# Mutational analysis of a nanobody against an HflX C-terminal domain-containing protein

The target was an HflX C-terminal domain-containing protein from Clupeocephala, possibly a single domain of it.

Target sequence: SYEPSEPNSLPISALRGQGLEELKTVVEEAIVRSTGKQVLTLPVDLSSSQLSWLYKEATVQEVDVNPDEGSAVVKVIISAAAYGRYRKMFQLS

Starting nanobody, numbered sequentially along the chain: QVQLVESGGGLVQPGGSLRLSCAASGFTDSIVLMAWFRQAPGKEREGVSWLNVRNGKTTYVDSVKDRFTISRHNANNTVYLQMNMLKPEDTAIYYCAANVVGPGYSDSGSNWYWGQGTQVTVSS

All structures and binding outcomes are computational predictions, and none was checked by experiment.

## Step 1: p.Leu33Phe/p.Asp107Thr

Binder Leu33 in CDR1 grazed target Leu46 and Leu51, while Asp107 in CDR3 had no stable contact. The binder with p.Leu33Phe/p.Asp107Thr was a far weaker predicted hit than the parent sequence and was discarded. No reliable binding mode emerged. Phenylalanine may have crowded the interface, but the mutations were not separated.

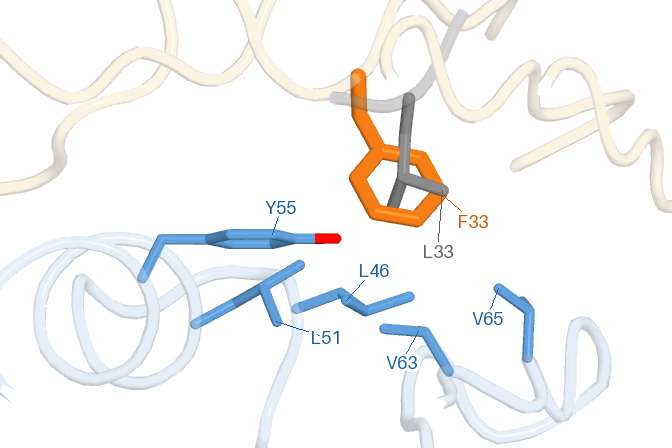
Binder p.Leu33Phe, with the old side chain in gray, the new in orange, and target Leu46, Leu51, Tyr55, Val63 and Val65 in blue. Throughout, dashed lines are the polar contacts of just the one model drawn; a bond that most other predictions lack is treated as absent in the text.

## Step 2: p.Thr59Leu/p.Val101Pro

Binder Thr59 in CDR2 rested on target Val65 and Pro67, and Val101 in CDR3 on target Ser52 and Tyr55. The pair appeared highly detrimental to predicted binding and was dropped. The complex became uncertain, perhaps through leucine's bulk or proline's constraint on the loop.

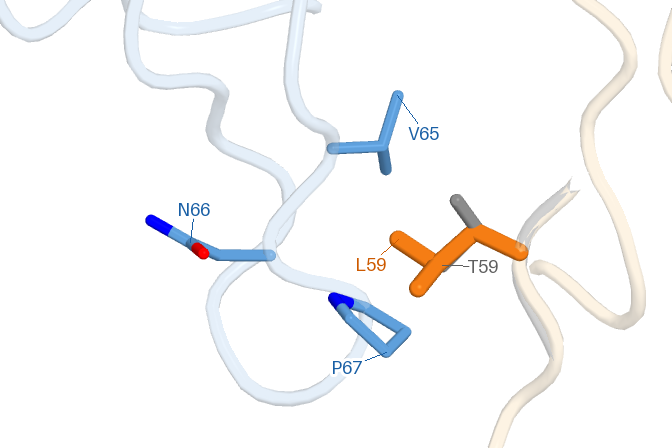
Binder p.Thr59Leu, overlaid on the parent pose, with target Val65, Asn66 and Pro67.

## Step 3: p.Trp112Phe

Binder Trp112 in CDR3 lay against target Leu46 and hydrogen-bonded to its backbone. With p.Trp112Phe, the binder was predicted to bind far less readily, so the parent sequence stayed. No dependable pose remained. Phenylalanine lacks the indole NH, which suggested that the hydrogen bond mattered.

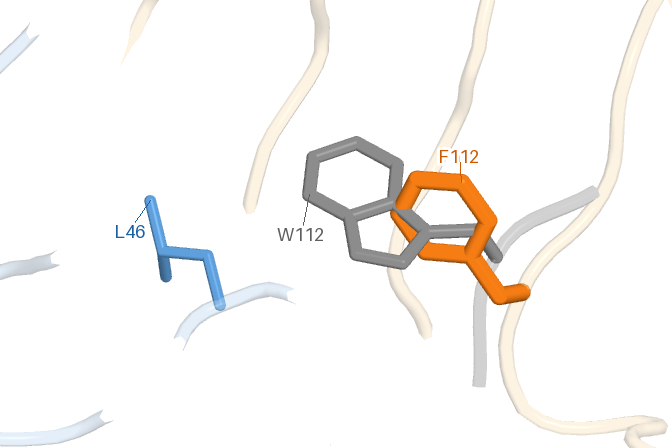
Binder p.Trp112Phe, overlaid on the parent pose, with target Leu46.

## Step 4: p.Asn52Tyr/p.Gly104Asp

Binder Asn52 in CDR2 only brushed target Val63, and Gly104 in CDR3 made no lasting contact. Applied to this binder, the mutations were predicted to be highly beneficial, and both were carried forward.

Binder Tyr52 packed against target Val63 and hydrogen-bonded to target Tyr55, while binder Asp104 just reached target Lys56. Binder Arg54 gained a hydrogen bond to the target Val60 backbone, and binder Val32 and Val101 met target Leu51 and Lys56, respectively. Fuller packing and charge complementarity could both have helped, although neither mutation was isolated.

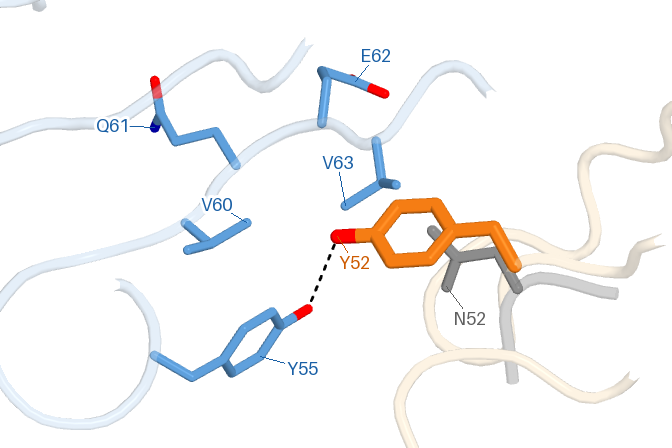
Binder p.Asn52Tyr with target Tyr55 and Val60 to Val63.

## Step 5: p.Trp50Gln

Binder Trp50 in CDR2 covered target Val65 and Pro67. Its mutation to glutamine was a large loss for predicted binding and was rejected. The binder could not be placed reliably, probably because a smaller, polar side chain suited this hydrophobic patch poorly.

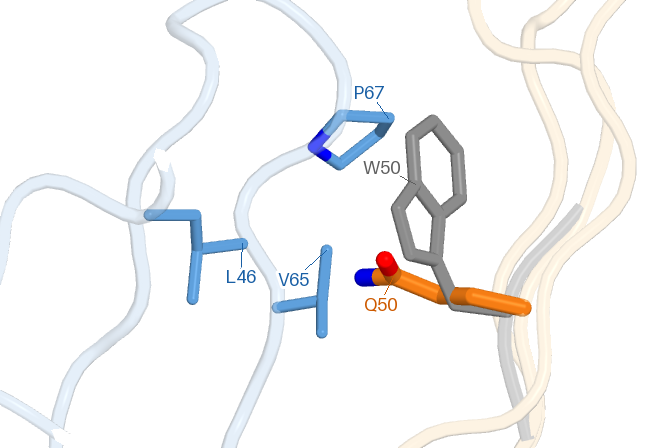
Binder p.Trp50Gln, overlaid on the parent pose, with target Leu46, Val65 and Pro67.

## Step 6: p.Thr59Gly/p.Asp104Tyr

Binder Thr59 contacted target Val65 and Pro67, and binder Asp104 lightly touched target Lys56. The double mutant was a much weaker predicted hit than the parent sequence and was not kept. Its pose was unresolved. Glycine removed a packing side chain and tyrosine removed a negative charge near lysine, so either could have been responsible.

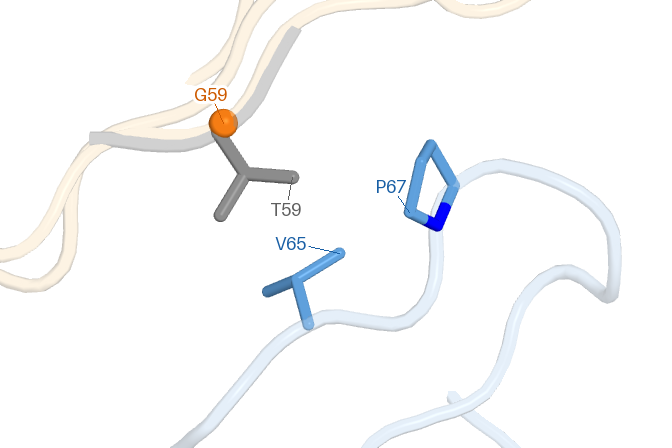
Binder p.Thr59Gly, overlaid on the parent pose, with target Val65 and Pro67.

## Step 7: p.Lys57Tyr

Binder Lys57 in CDR2 formed a salt bridge with target Asp64. The mutation appeared severely detrimental to modelled binding and was discarded. No credible complex was obtained, plausibly because neutral tyrosine could not replace the charge pair.

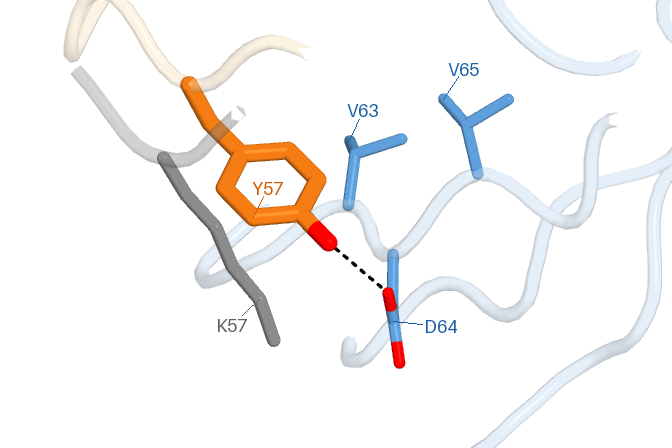
Binder p.Lys57Tyr with target Val63, Asp64 and Val65.

## Step 8: p.Val32Thr

Binder Val32 in CDR1 sat against target Leu51 and Tyr55. Carrying p.Val32Thr, the binder was expected to bind much less readily, and the parent sequence was retained. The pose became unreliable. Threonine resembles valine in shape, so the likely cost was a hydroxyl placed in a nonpolar contact.

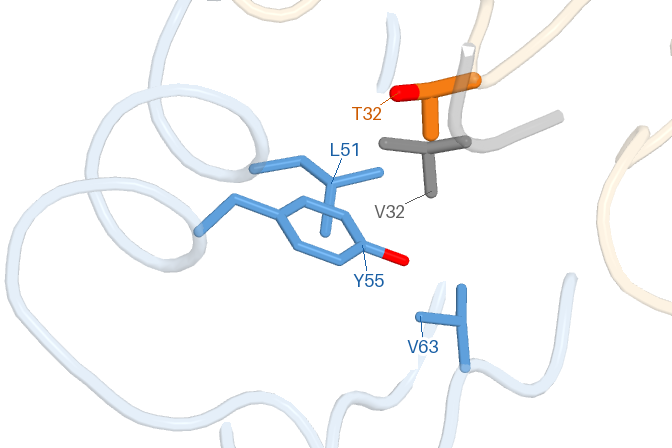
Binder p.Val32Thr with target Leu51, Tyr55 and Val63.

## Step 9: p.Asn99Tyr

Binder Asn99 in CDR3 made only glancing contact with target Leu46 and Leu51. On this background, p.Asn99Tyr was predicted to be beneficial and entered the parent sequence.

Tyr99 packed against target Leu51 and hydrogen-bonded to the target Ser52 backbone. That serine also gained packing from binder Val101 and a hydrogen bond from binder Asn111. Binder Val32 and Val101 lost their packing with target Leu51 and Lys56, respectively, and binder Tyr52 lost its bond to target Tyr55. The longer side chain's hold on the target helix apparently outweighed these losses.

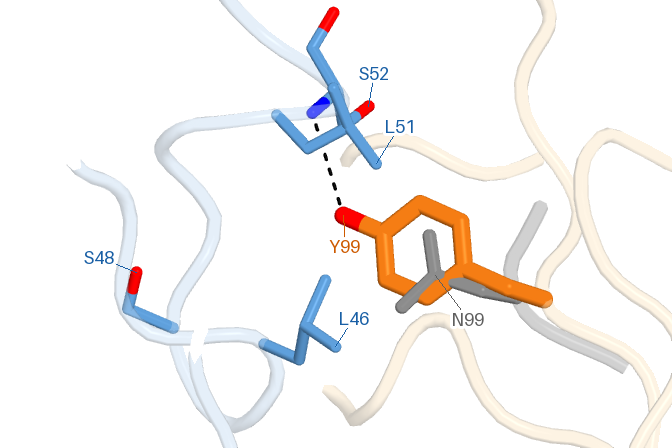
Binder p.Asn99Tyr with target Leu46, Ser48, Leu51 and Ser52.

## Step 10: p.Tyr52Leu

Binder Tyr52 now leaned on target Glu62 and Val63. The change to leucine was a gain for predicted binding and was adopted.

Leu52 kept the contact with target Val63. Binder Val101 shifted from target Ser52 to Lys56, and the binder Gly102 backbone gained a hydrogen bond to target Ser52. A compact hydrophobic residue seemed sufficient at position 52 and may have let CDR3 settle better.

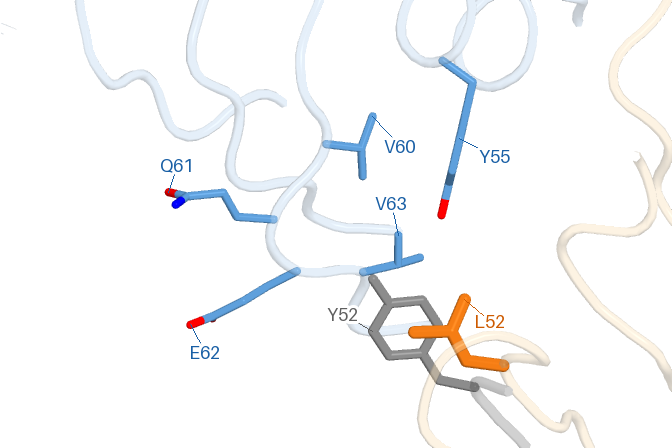
Binder p.Tyr52Leu with target Tyr55 and Val60 to Val63.

## Step 11: p.Arg54His/p.Tyr99Asn

Binder Arg54 in CDR2 hydrogen-bonded to the target backbone at Val60 and Gln61. Binder Tyr99 did so at Ser48 and Ser52 while packing against target Leu51 and Ser52. The binder with both mutations was a far weaker predicted hit and was set aside.

Binder His54 bonded to target Tyr55 instead, and binder Asn99 scarcely reached target Leu46 and Leu51. Binder Val32 and Leu33 gained packing with target Leu51, and the binder Val100 backbone bonded to target Ser52. Step 9 suggested that the reversion contributed to the loss, but histidine's share remained unknown.

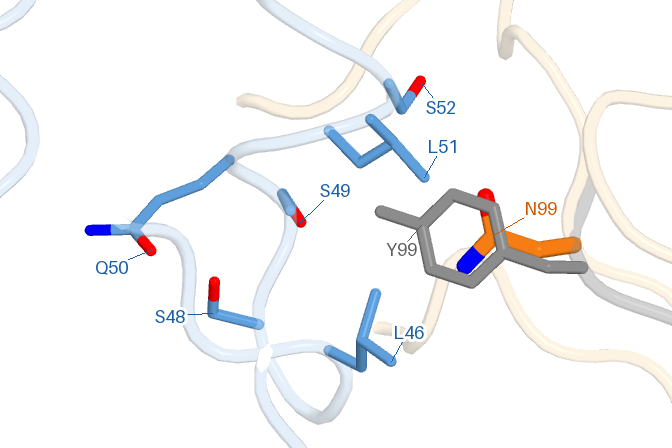
Binder p.Tyr99Asn with target Leu46 and Ser48 to Ser52.

## Step 12: p.Val32Phe

Binder Val32 abutted target Tyr55. Phenylalanine here appeared strongly detrimental to predicted binding and was rejected. No convincing pose was found. Together with step 8, this suggested a site that tolerated neither added bulk nor polarity.

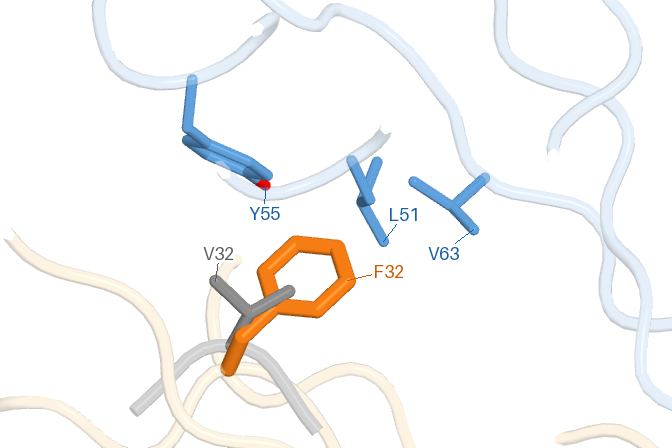
Binder p.Val32Phe with target Leu51, Tyr55 and Val63.

## Step 13: p.Gly109Ser

Binder Gly109 in CDR3 skimmed target Ser49. With p.Gly109Ser, the binder was predicted to bind about as before, and the parent sequence stood. Ser109 made no persistent contact, although binder Tyr105 met target Glu57. Position 109 was probably peripheral.

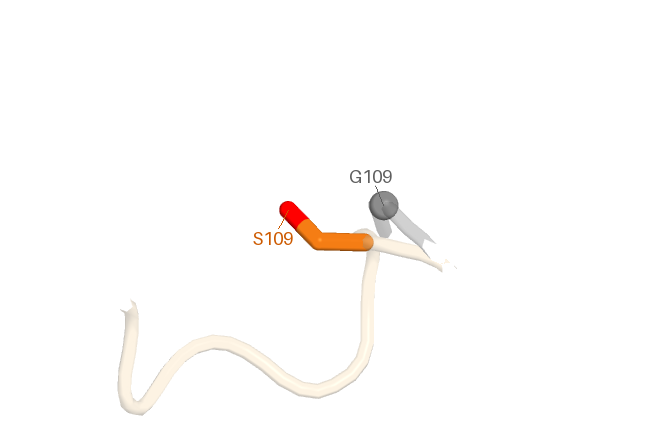
Binder p.Gly109Ser, with no target residue near enough to draw.

## Step 14: p.Tyr99Leu

Binder Tyr99 bonded to the target backbone at Ser48 and Ser52 and lay against target Leu51 and Ser52. In this binder, p.Tyr99Leu was predicted to be highly detrimental and was dropped. Leu99 retained only the packing with target Leu51, implying that hydrophobic contact alone could not replace tyrosine's reach and hydrogen bonding.

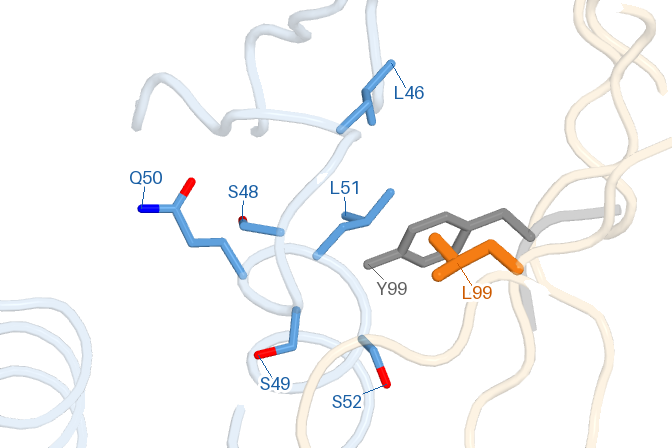
Binder p.Tyr99Leu with target Leu46 and Ser48 to Ser52.

## Step 15: p.Val101Leu

Binder Val101 rested against target Tyr55 and Lys56. The mutation was essentially binding-neutral in the prediction and was not adopted. Leu101 contacted target Ser52 and Tyr55, while binder Asn111 lost its bond to target Ser52. This helix face seemed to accept either aliphatic residue.

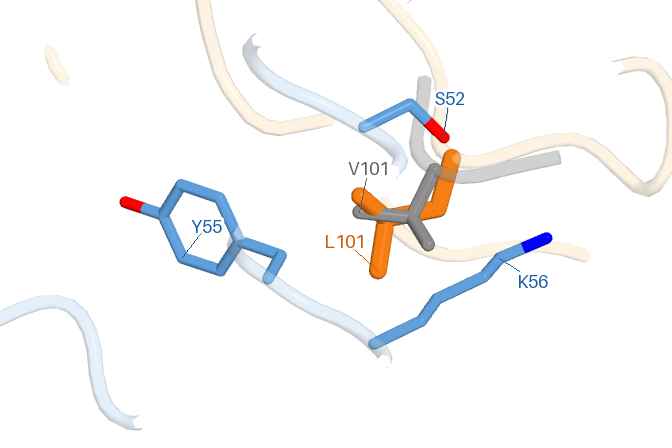
Binder p.Val101Leu with target Ser52, Tyr55 and Lys56.

## Step 16: p.Tyr99His/p.Gly102Gln

Binder Tyr99 engaged target Ser48, Leu51 and Ser52, while the backbone of Gly102 in CDR3 hydrogen-bonded to target Ser52 and Lys56. The pair appeared very detrimental to computed binding and was discarded.

Binder Gln102 preserved its backbone bonds and binder Trp112 gained packing with target Leu46, but binder His99 kept only the contact with target Leu51. The lost tyrosine bonds were a plausible cause, although a cost from glutamine could not be excluded.

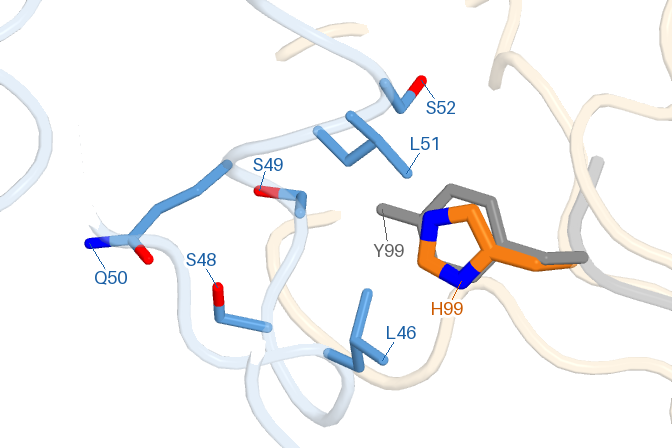
Binder p.Tyr99His with target Leu46 and Ser48 to Ser52.

## Step 17: p.Asn111Thr

Binder Asn111 in CDR3 hydrogen-bonded to target Ser49 and Ser52 and packed against the former. With p.Asn111Thr, the binder was predicted to bind less readily, so asparagine stayed. Thr111 still touched target Ser49 but bonded to the target Ser48 backbone, and binder Tyr99 gained a bond to the target Leu51 backbone. The amide probably bridged the serines better than a shorter side chain could.

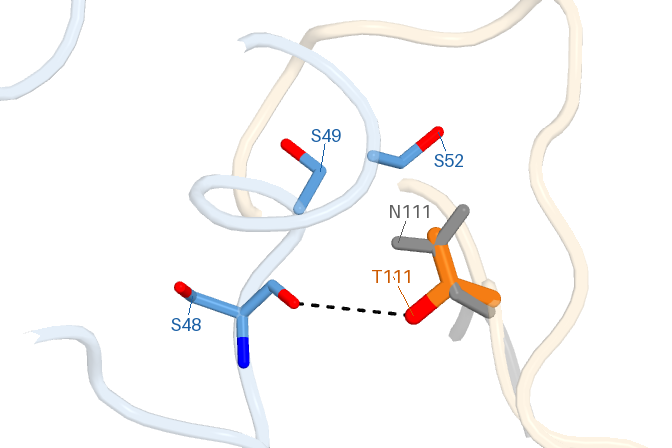
Binder p.Asn111Thr with target Ser48, Ser49 and Ser52.

## Step 18: p.Trp50Tyr

Binder Trp50 still covered target Val65 and Pro67. Applied here, p.Trp50Tyr was predicted to be roughly neutral and was not carried forward. Tyr50 preserved that packing. Binder Val61 and the binder Asp62 backbone gained contact with target Asp68, while binder Thr59 lost target Val65. Given the glutamine result, a broad aromatic face seemed to be what mattered.

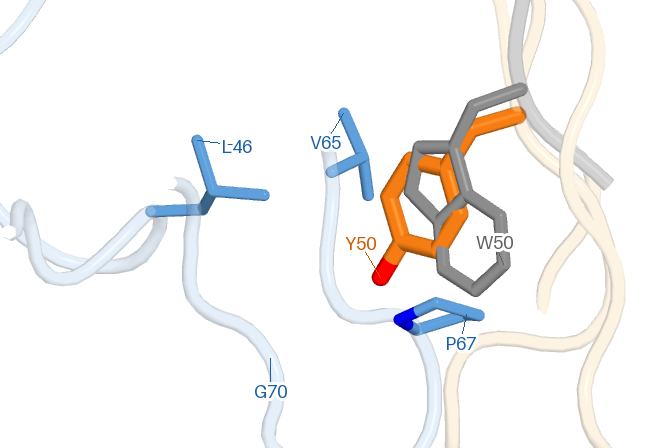
Binder p.Trp50Tyr with target Leu46, Val65, Pro67 and Gly70.

## Step 19: p.Gly102Ser

Binder Gly102 bonded through its backbone to target Ser52 and Lys56. The mutation was about binding-neutral in the model, leaving the parent sequence unchanged. Ser102 kept these bonds, presumably because they did not depend on the side chain. The binder Asp104 backbone also bonded to target Lys56, and binder Tyr105 met target Glu57.

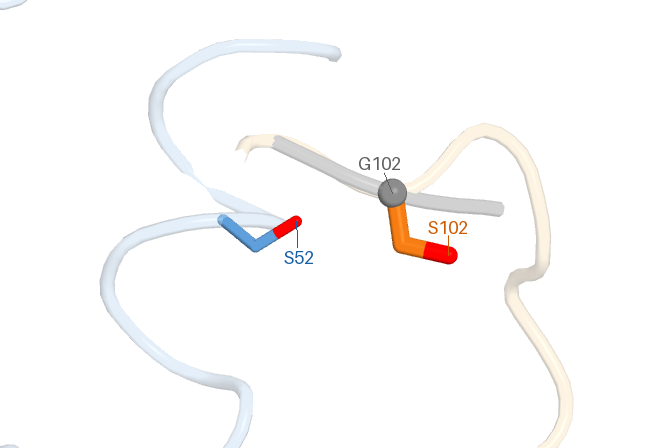
Binder p.Gly102Ser with target Ser52.

## Final design and predicted preferences

The best design arose in step 10 and carried p.Asn52Leu/p.Asn99Tyr/p.Gly104Asp. Its predicted binding was far better than that of the starting nanobody, and its interface was modelled with confidence.

Final sequence: QVQLVESGGGLVQPGGSLRLSCAASGFTDSIVLMAWFRQAPGKEREGVSWLLVRNGKTTYVDSVKDRFTISRHNANNTVYLQMNMLKPEDTAIYYCAAYVVGPDYSDSGSNWYWGQGTQVTVSS

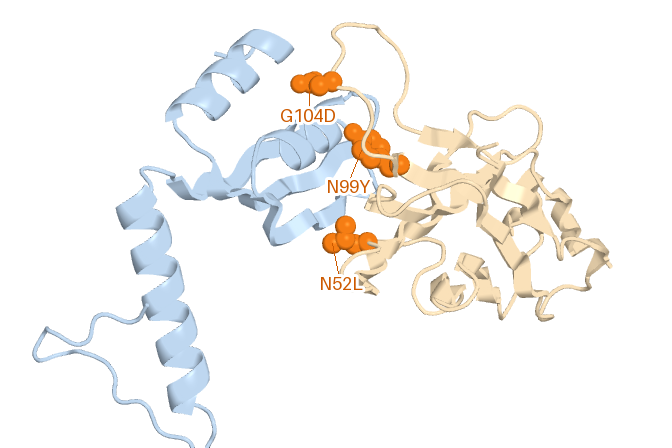
The final complex, with the target in pale blue, the binder in pale orange and side chains that differ from the start as orange spheres.

Along the target strand and adjoining loop, the predictions favored an aromatic residue at binder position 50 over target Val65 and Pro67, leucine at binder position 52 against target Val63, and binder Lys57 paired with target Asp64. Binder Arg54, Thr59 and Asp104 were retained, but these positions changed only alongside others.

Around the target helix, the predictions favored a small nonpolar residue at binder position 32, tyrosine at 99 for both packing and backbone hydrogen bonds, and valine or leucine at 101. They also favored binder Asn111 beside the target serines and binder Trp112 at the target Leu46 backbone. Serine was tolerated at binder positions 102 and 109.

The binder changes that the predictions argued against were added polarity or bulk at 32, loss of the ring at 50 or the positive charge at 57, and shorter side chains at 99, 111 or 112 that gave up the original hydrogen bonds.